# Nanobody designs against PTS sugar transporter subunit IIB

The target is PTS sugar transporter subunit IIB from Lactobacillus.

Target sequence: MAKVPSVFFICGNGLGSSLACQMEADDAFKEAGIDVNSNHDSISAAPSLNADVIVSASNFKSQFDNTQIDPHTQIVYLDNIVDKEEIKKKVLPIVKQIARK

Starting nanobody, numbered sequentially along the chain: QVQLVESGGGLVQAGGSLRLSCAASGFTSEIIVMHWYRQAPGKEREWVAAIIWIFDEPHYADSVKGRFTISRDNAKNTVYLQMNSLKPEDTAVYYCNVLYLDSGGIQQRYWGQGTQVTVSS

A model of the two together, with the target as the first chain:
């Protein structure tokens, strides 16, 4: 049965940067014709999420290293969170793989 | 309704500088991201720089880091691109792009008409 991947965008500030990344990613998902359940949240919420994927910024990696995350959750780091081509390259393959399960 | 007007393009010698402006008007809600893209003849449009509006947070493509600076004037809804140490490879039409949420919460993206930048050797 096809799965709708759950993706959370977490860039630390909660609203502006995480929302900006989510909006660019949602355009990429739409272009690719893939259904994704996308949300954004703060890093403090990360241990309690049932996310298939967390998308964050490279400069947040140390904070995630210090946070206990469900081992099934894949974490993707972006160098430029509003570069839609980077999002396509790094995130789309993962969500497509999850959707096939 | 939203309009984007780019200006500041022109002809400059290699090593020179230009400052591009993009004035946005017609907003009824908040800008989320403003971008600069560029397209050289016969090539695909490429992302150059962006600013996440509420945080004044700049992002750059690797090819322009250290030479280009994006900035904003929140009072004027204007984004700028200061381009220094210009190279012939920077020759392109530069496009402004805005991502915002409209009054109904719908994601919208608008493109400007572009401004030509030509860098001669």

All structures and binding outcomes described here are computed predictions, not measurements.

## CDR2 and the surface around target Ala20 and Val82

The first design carries I52R/F55H, and the modelled interface deteriorates. In the starting nanobody, Ile52 of CDR2 lies against target Ser17, Ala20, Ile81 and Val82, a mostly nonpolar patch where a helix meets a loop, while Phe55 covers target Gly16 and Ser17. The mutant docks differently: Arg52 hydrogen-bonds to the backbone of target Pro47 and Leu49 and leans on Ser48, and His55 finds no lasting partner. A long, charged side chain probably suits the original patch poorly, though either mutation could contribute. The starting sequence remains the working design.

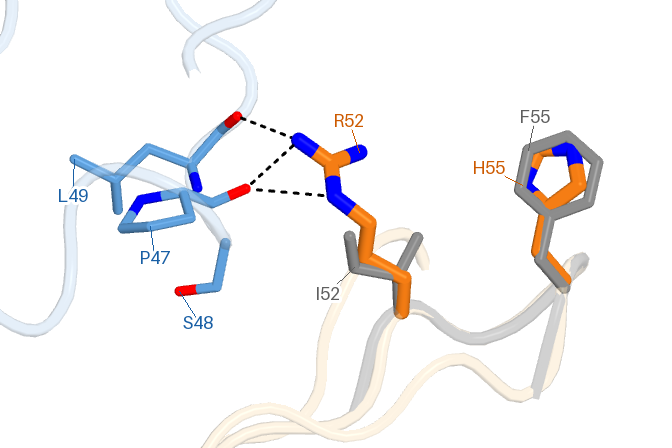
I52R/F55H with the old binder laid onto the new pose, showing old side chains in gray, new ones in orange and target Pro47, Ser48 and Leu49 in blue. Dashes in these pictures mark polar contacts in a single prediction; the text counts only contacts that most of the models share.

At the same positions, I52D/F55L is predicted to diminish binding sharply. The nanobody can no longer be placed reliably, so there are no new contacts to compare. Leu55 remains hydrophobic, whereas Asp52 would bring a carboxylate against target Ala20, Ile81 and Val82. The cost of burying that charge is a plausible cause.

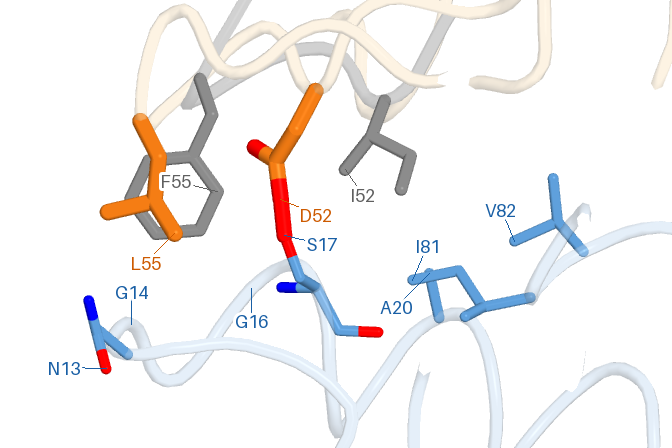
I52D/F55L near target Gly16, Ser17, Ala20, Ile81 and Val82.

With I52T/Y100L, the modelled interface deteriorates. Threonine is branched like isoleucine but shorter and more polar, and Thr52 only grazes target Ala20 and Val82. Binder Val33 loses its hold on those same residues, suggesting that positions 33 and 52 work as a unit. In CDR3, Leu100 gives up the faint contact Tyr100 had with target Met23.

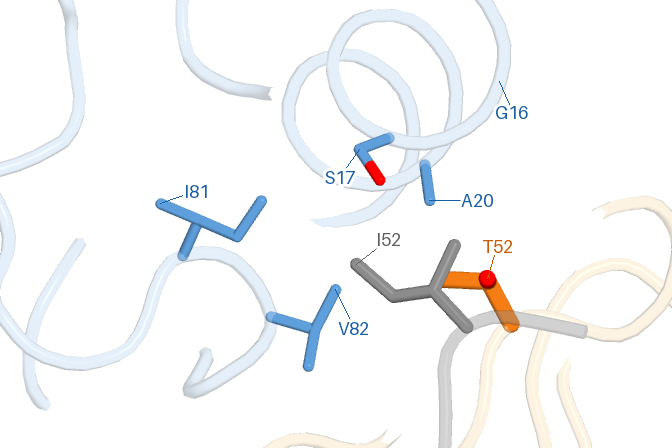
I52T beside target Ser17, Ala20, Ile81 and Val82.

Next comes I32V/I52G/L101Y, which is expected to diminish binding greatly. Val32 in CDR1 still meets target Ala20 and Met23, and Tyr101 in CDR3 rests on Met23 as the leucine did. Gly52, having no side chain, drops out of the interface, and binder Val33 again loses target Ala20 and Val82. New contacts from binder Ile54 to target Gly16 and from binder Phe55 to target Ala20 do not compensate. The gap at position 52 is the likeliest problem.

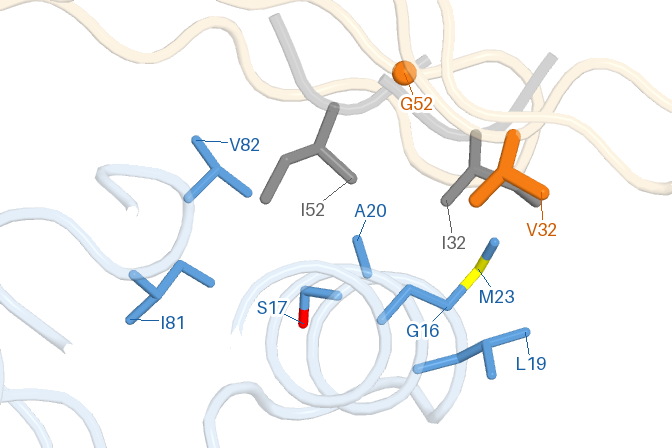
I32V and I52G with target Ser17, Ala20, Met23, Ile81 and Val82.

## Polar contacts at target Asn80, Glu24 and Asp27

H59E/L101F makes the modelled interface deteriorate severely. His59 in CDR2 hydrogen-bonds to target Asn80 and sits against Val82, and Glu59 keeps only the Val82 contact. Phe101 stays on target Met23. Elsewhere, binder Trp47 gains target Val82, but binder Val33 loses it and Ile52 parts from target Ile81. The missing hydrogen bond may matter, as may placing an acid near a target loop that already holds Asp79 and Asp83, although L101F could share the blame.

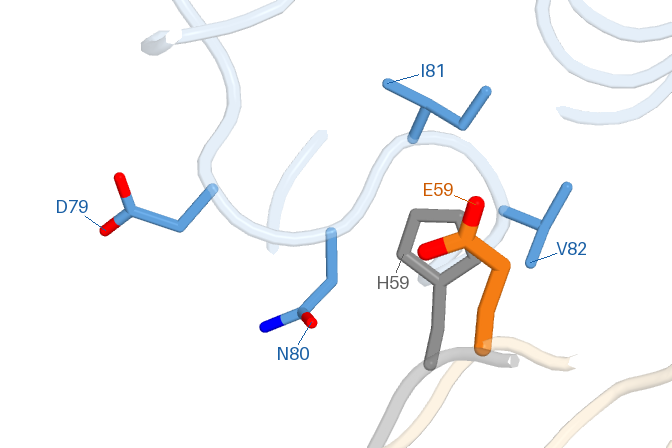
H59E next to target Asp79, Asn80, Ile81 and Val82.

In CDR3, Q107L/R109Y is predicted to diminish binding by a wide margin. Gln107 hydrogen-bonds to the backbone of target Met23 and to Asp27, while Arg109 forms salt bridges with target Glu24 and Asp27. Leu107 still lies on Met23 and makes a backbone hydrogen bond with target Lys30, and Tyr109 lies across target Glu24, Asp27 and Lys84. Packing shifts too, with binder Ile32 and Val33 both leaving target Ala20. Removing the arginine takes a positive charge away from target Lys84, but that relief seems to count for less than having polar partners for the target's acids.

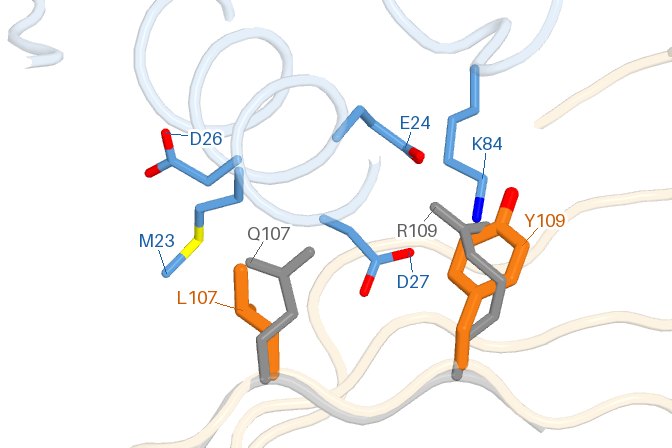
Q107L/R109Y with the old binder laid onto the new pose, near target Met23, Glu24, Asp27 and Lys84.

## Between target Ser17 and the Asn80 loop

Under V33S/I52H/F55Q, the modelled interface deteriorates drastically. Hydrophobic side chains that covered target Gly16, Ser17, Ala20, Ile81 and Val82 all become polar, and no dependable binding mode emerges. Loss of nonpolar packing is a reasonable explanation, but it cannot be pinned on one mutation.

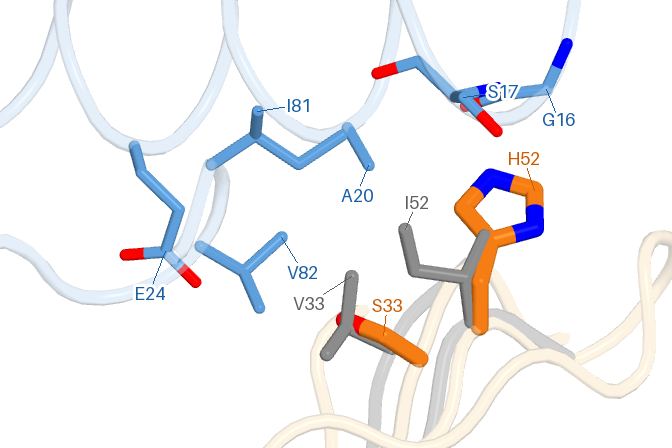
V33S and I52H laid onto the earlier design's pose, with target Ser17, Ala20, Glu24, Ile81 and Val82.

I52T on its own is predicted to diminish binding greatly. The nanobody has no well-defined position on the target, and here the change at 52 is solely responsible. The patch formed by target Ala20, Ile81 and Val82 apparently needs the bulk and hydrophobicity of isoleucine. The contacts do not explain why the same mutation does less harm alongside Y100L.

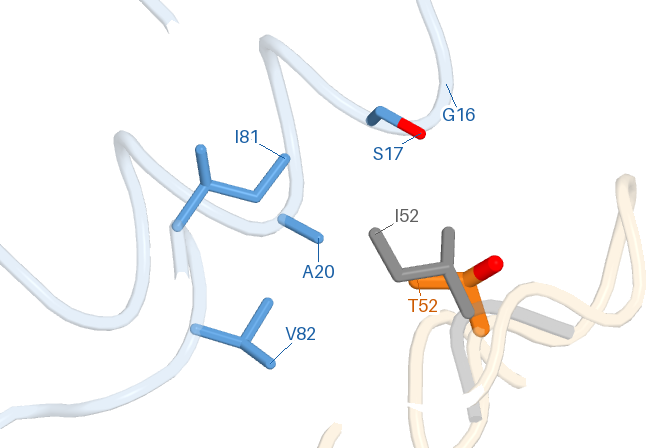
I52T facing target Gly16, Ser17, Ala20, Ile81 and Val82.

E57P/H59G/Y100W leaves predicted binding about the same. Pro57 loses the hydrogen bond from Glu57 to target Ser17, but binder Asp56 takes it over, which may cushion the change. Gly59 retains only a faint contact with target Asn80, binder Phe55 leaves target Gly16, and Trp100 skims target Met23 much as tyrosine did. The His59 hydrogen bond is therefore dispensable in this setting, so its loss alone probably does not account for H59E/L101F. These mutations are not kept.

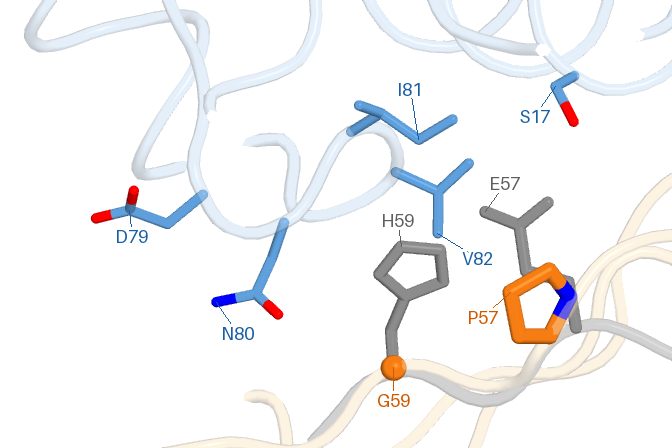
E57P and H59G near target Ser17, Asn80 and Val82.

With the single mutation F55N, the modelled interface improves. The phenyl ring lay over target Gly16 and Ser17, whereas Asn55 only brushes Ser17, so added contact does not explain the gain. A small amide may be more comfortable than a large hydrophobic ring beside a serine and a glycine's backbone. The result also supports position 52 as the main suspect in the earlier designs that changed both sites. F55N enters the working design.

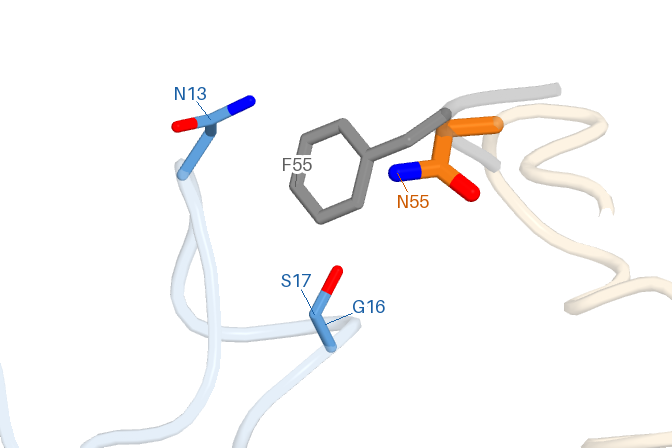
F55N beside target Asn13, Gly16 and Ser17.

Adding I52M/L101F/R109T is expected to diminish binding severely. No trustworthy docking remains, leaving only the old contacts to reason from. Methionine is hydrophobic but more flexible than the isoleucine seated on target Ala20 and Val82, and phenylalanine adds bulk at target Met23. Threonine cannot reproduce the salt bridges from Arg109 to target Glu24 and Asp27. Any of these could contribute.

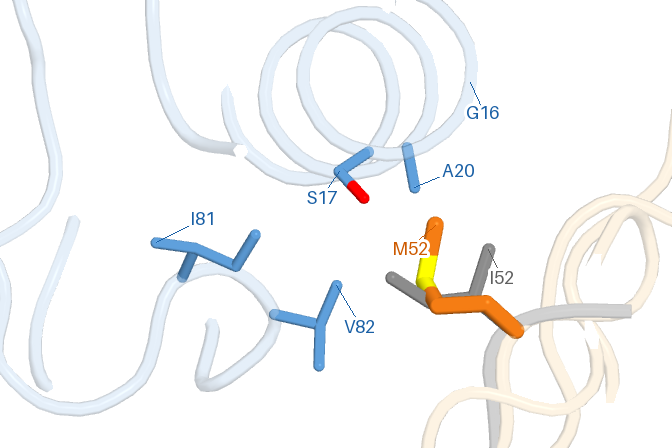
I52M laid onto the earlier design's pose, with target Ser17, Ala20, Ile81 and Val82.

The modelled interface deteriorates sharply with A50F. Ala50, at the start of CDR2, only just reaches target Val82, and with phenylalanine there the nanobody finds no convincing placement. A light contact need not mean spare room: the ring probably crowds the target loop or neighbouring binder side chains.

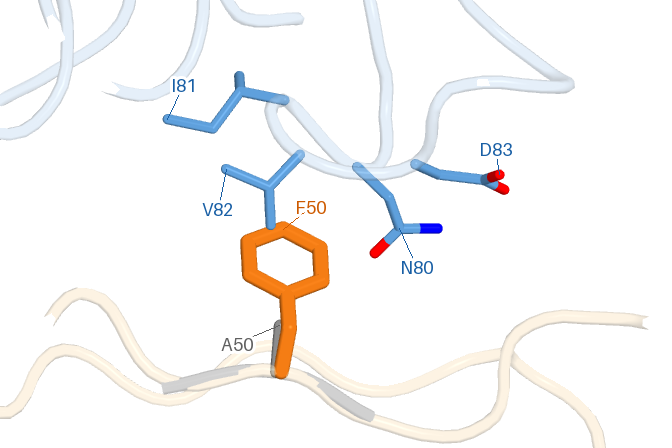
A50F laid onto the earlier design's pose, beside target Asn80, Ile81, Val82 and Asp83.

## The CDR loops around target Gly16 to Met23

W53T/P58T is predicted to boost binding. Neither CDR2 position holds a stable contact with the target before or after, but their neighbours gain some: binder Ile54 settles on target Gly16, and His59 adds packing against target Asn80. Replacing a bulky tryptophan and a rigid proline may let the loop sit better, though their separate effects are unknown. Both mutations join F55N in the working design.

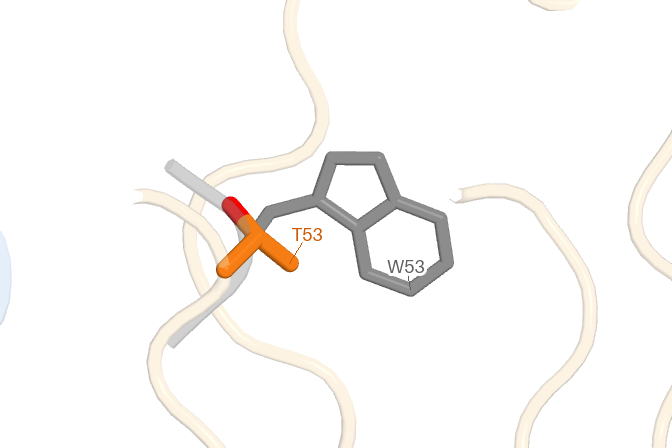
W53T, with no target residue close enough to be drawn.

I32V makes no appreciable difference to predicted binding. Valine is one carbon smaller yet reaches target Ala20 and Met23 just as isoleucine does. This tolerance suggests that I32V was not the main problem in I32V/I52G/L101Y. The working design keeps Ile32.

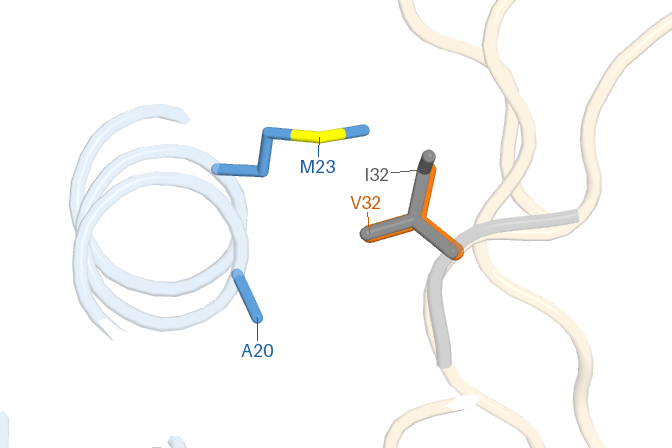
I32V against target Ala20 and Met23.

The next design introduces S29G/E30I/I54L, and the modelled interface improves. Binder positions 29 and 30 in CDR1 have no persistent target contact in either form, and Leu54 rests on target Gly16 as Ile54 did. The contacts offer no explanation. A change in CDR1 shape, one less negative charge near an acidic site, or a better leucine fit are all possible. All three mutations are carried forward.

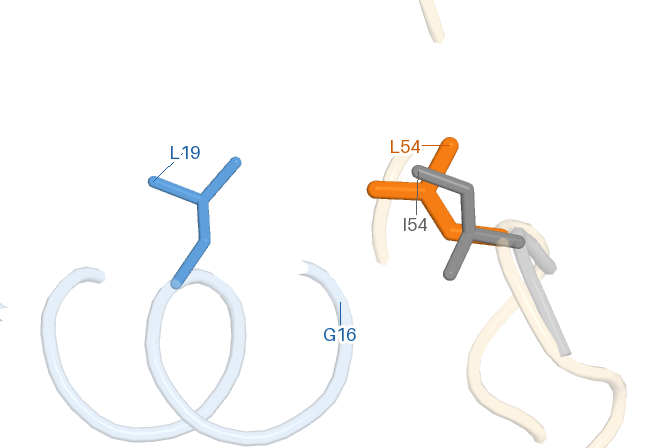
I54L near target Gly16 and Leu19.

Predicted binding holds steady with V33I. The larger side chain keeps target Ala20 and Val82 and extends to Glu24. Meanwhile, binder Ile52 loses target Ile81 and His59 loses its packing against target Asn80, so gains and losses may cancel. Val33 stays in the working design.

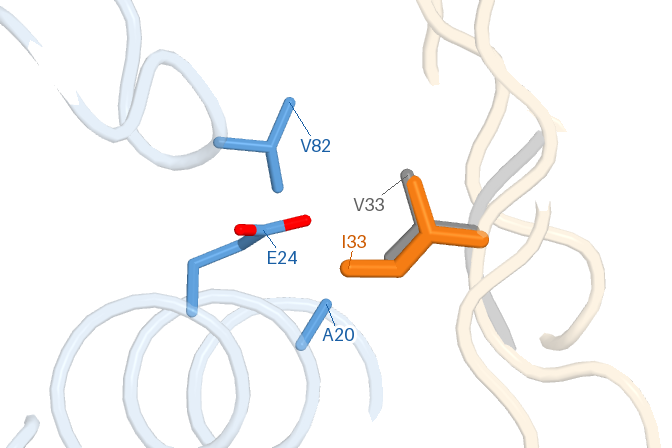
V33I among target Ala20, Glu24 and Val82.

Q108K leaves the modelled interface essentially unchanged. Although this CDR3 position lies between Gln107 and Arg109, neither glutamine nor lysine engages the target from it. The added positive charge presumably points away from the acids that its neighbours reach, and the mutation is not retained.

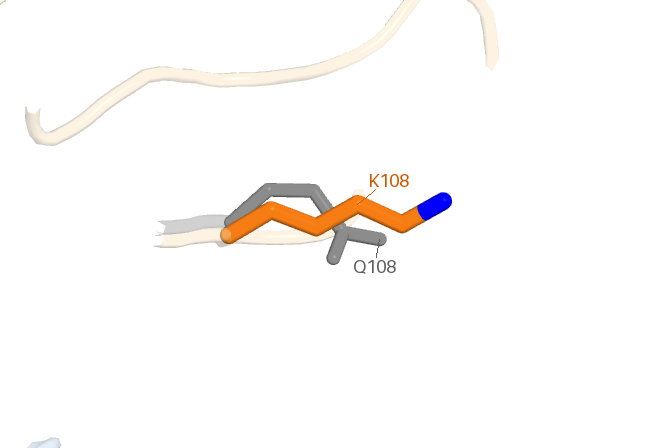
Q108K, with no target residue near enough to show.

For Y100F, expected binding is about level with the working design. Both rings make only glancing contact with target Met23, so the tyrosine hydroxyl appears to contribute little. Tyr100 stays.

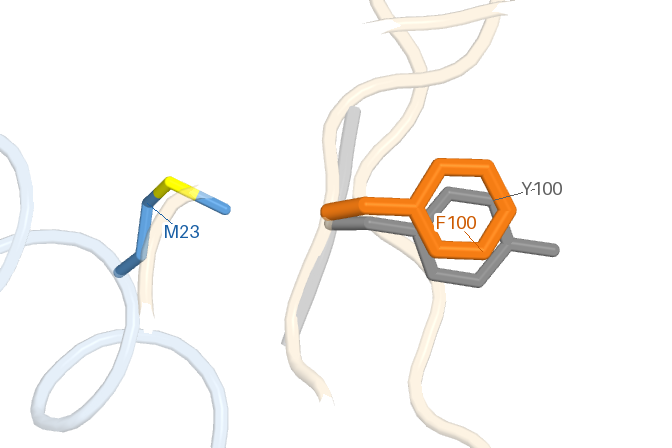
Y100F beside target Met23.

L54R is predicted to diminish binding. Leu54 fits against target Gly16, whereas Arg54 hardly reaches it, and a regained contact between binder Ile52 and target Ser17 does not offset the change. Glycine leaves a flat stretch of helix exposed, which seems to suit leucine or isoleucine better than a long, charged side chain. Leu54 is retained.

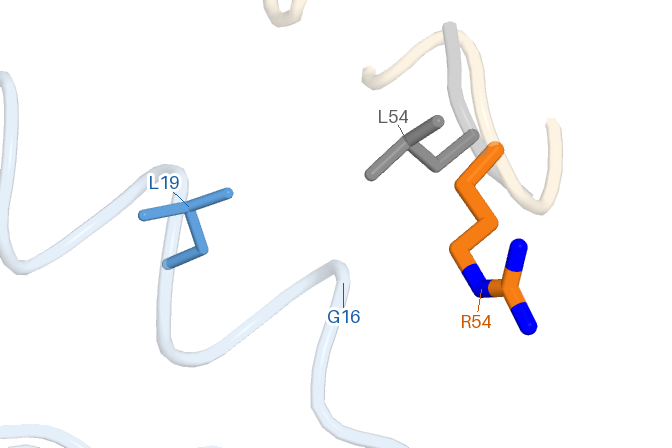
L54R near target Gly16 and Leu19.

## What the target wants from a binder

The best design overall carries S29G/E30I/W53T/I54L/F55N/P58T. Together these mutations are predicted to boost binding greatly over the starting nanobody, and the complex is modelled with confidence.

Final sequence: QVQLVESGGGLVQAGGSLRLSCAASGFTGIIIVMHWYRQAPGKEREWVAAIITLNDETHYADSVKGRFTISRDNAKNTVYLQMNSLKPEDTAVYYCNVLYLDSGGIQQRYWGQGTQVTVSS

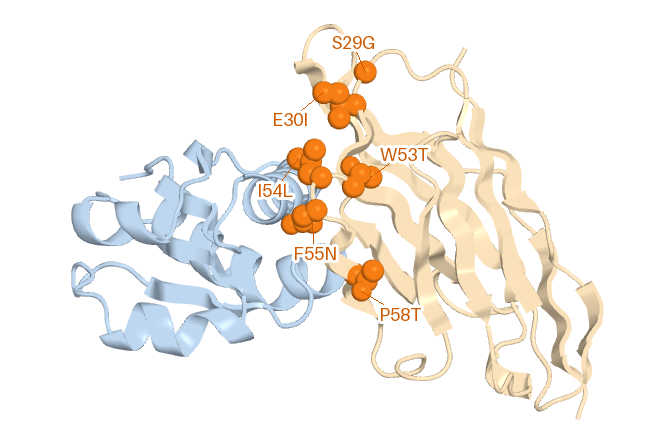
The whole final complex, with the target in pale blue, the binder in pale orange and side chains that differ from the start as orange spheres.

The predictions favor a compact hydrophobic centre over target Ala20, Ile81 and Val82. Binder Ile52 is the clearest requirement, since every design that replaces it fares worse, including the one with threonine alone. Binder positions 32 and 33 accept valine or isoleucine, and Leu99 and Leu101 cover target Met23.

Around that centre, they favor keeping polar partners for the target's acids: binder His35 for Glu24, Gln107 for Asp27 and Arg109 for both. That advice rests on contacts and combined mutations, as none of these binder residues is changed alone. At the target's Asn80 loop, binder Trp47 and His59 provide contacts, though His59 can be spared in at least one combination. Toward target Gly16 and Ser17, the preference is for an aliphatic residue at binder position 54 and asparagine over phenylalanine at 55. In the final model, Asn55 joins Glu57 in hydrogen-bonding to target Ser17.

The predictions argue against a small, polar or charged residue at binder position 52, a bulky ring at 50 and arginine at 54, and less directly against glutamate at 59 or the loss of Arg109. Y100F and Q108K offer no computed gain. Other loop positions outside the contact surface still deserve attention, because threonines at 53 and 58 together improve the modelled interface, apparently by helping their neighbours meet the target.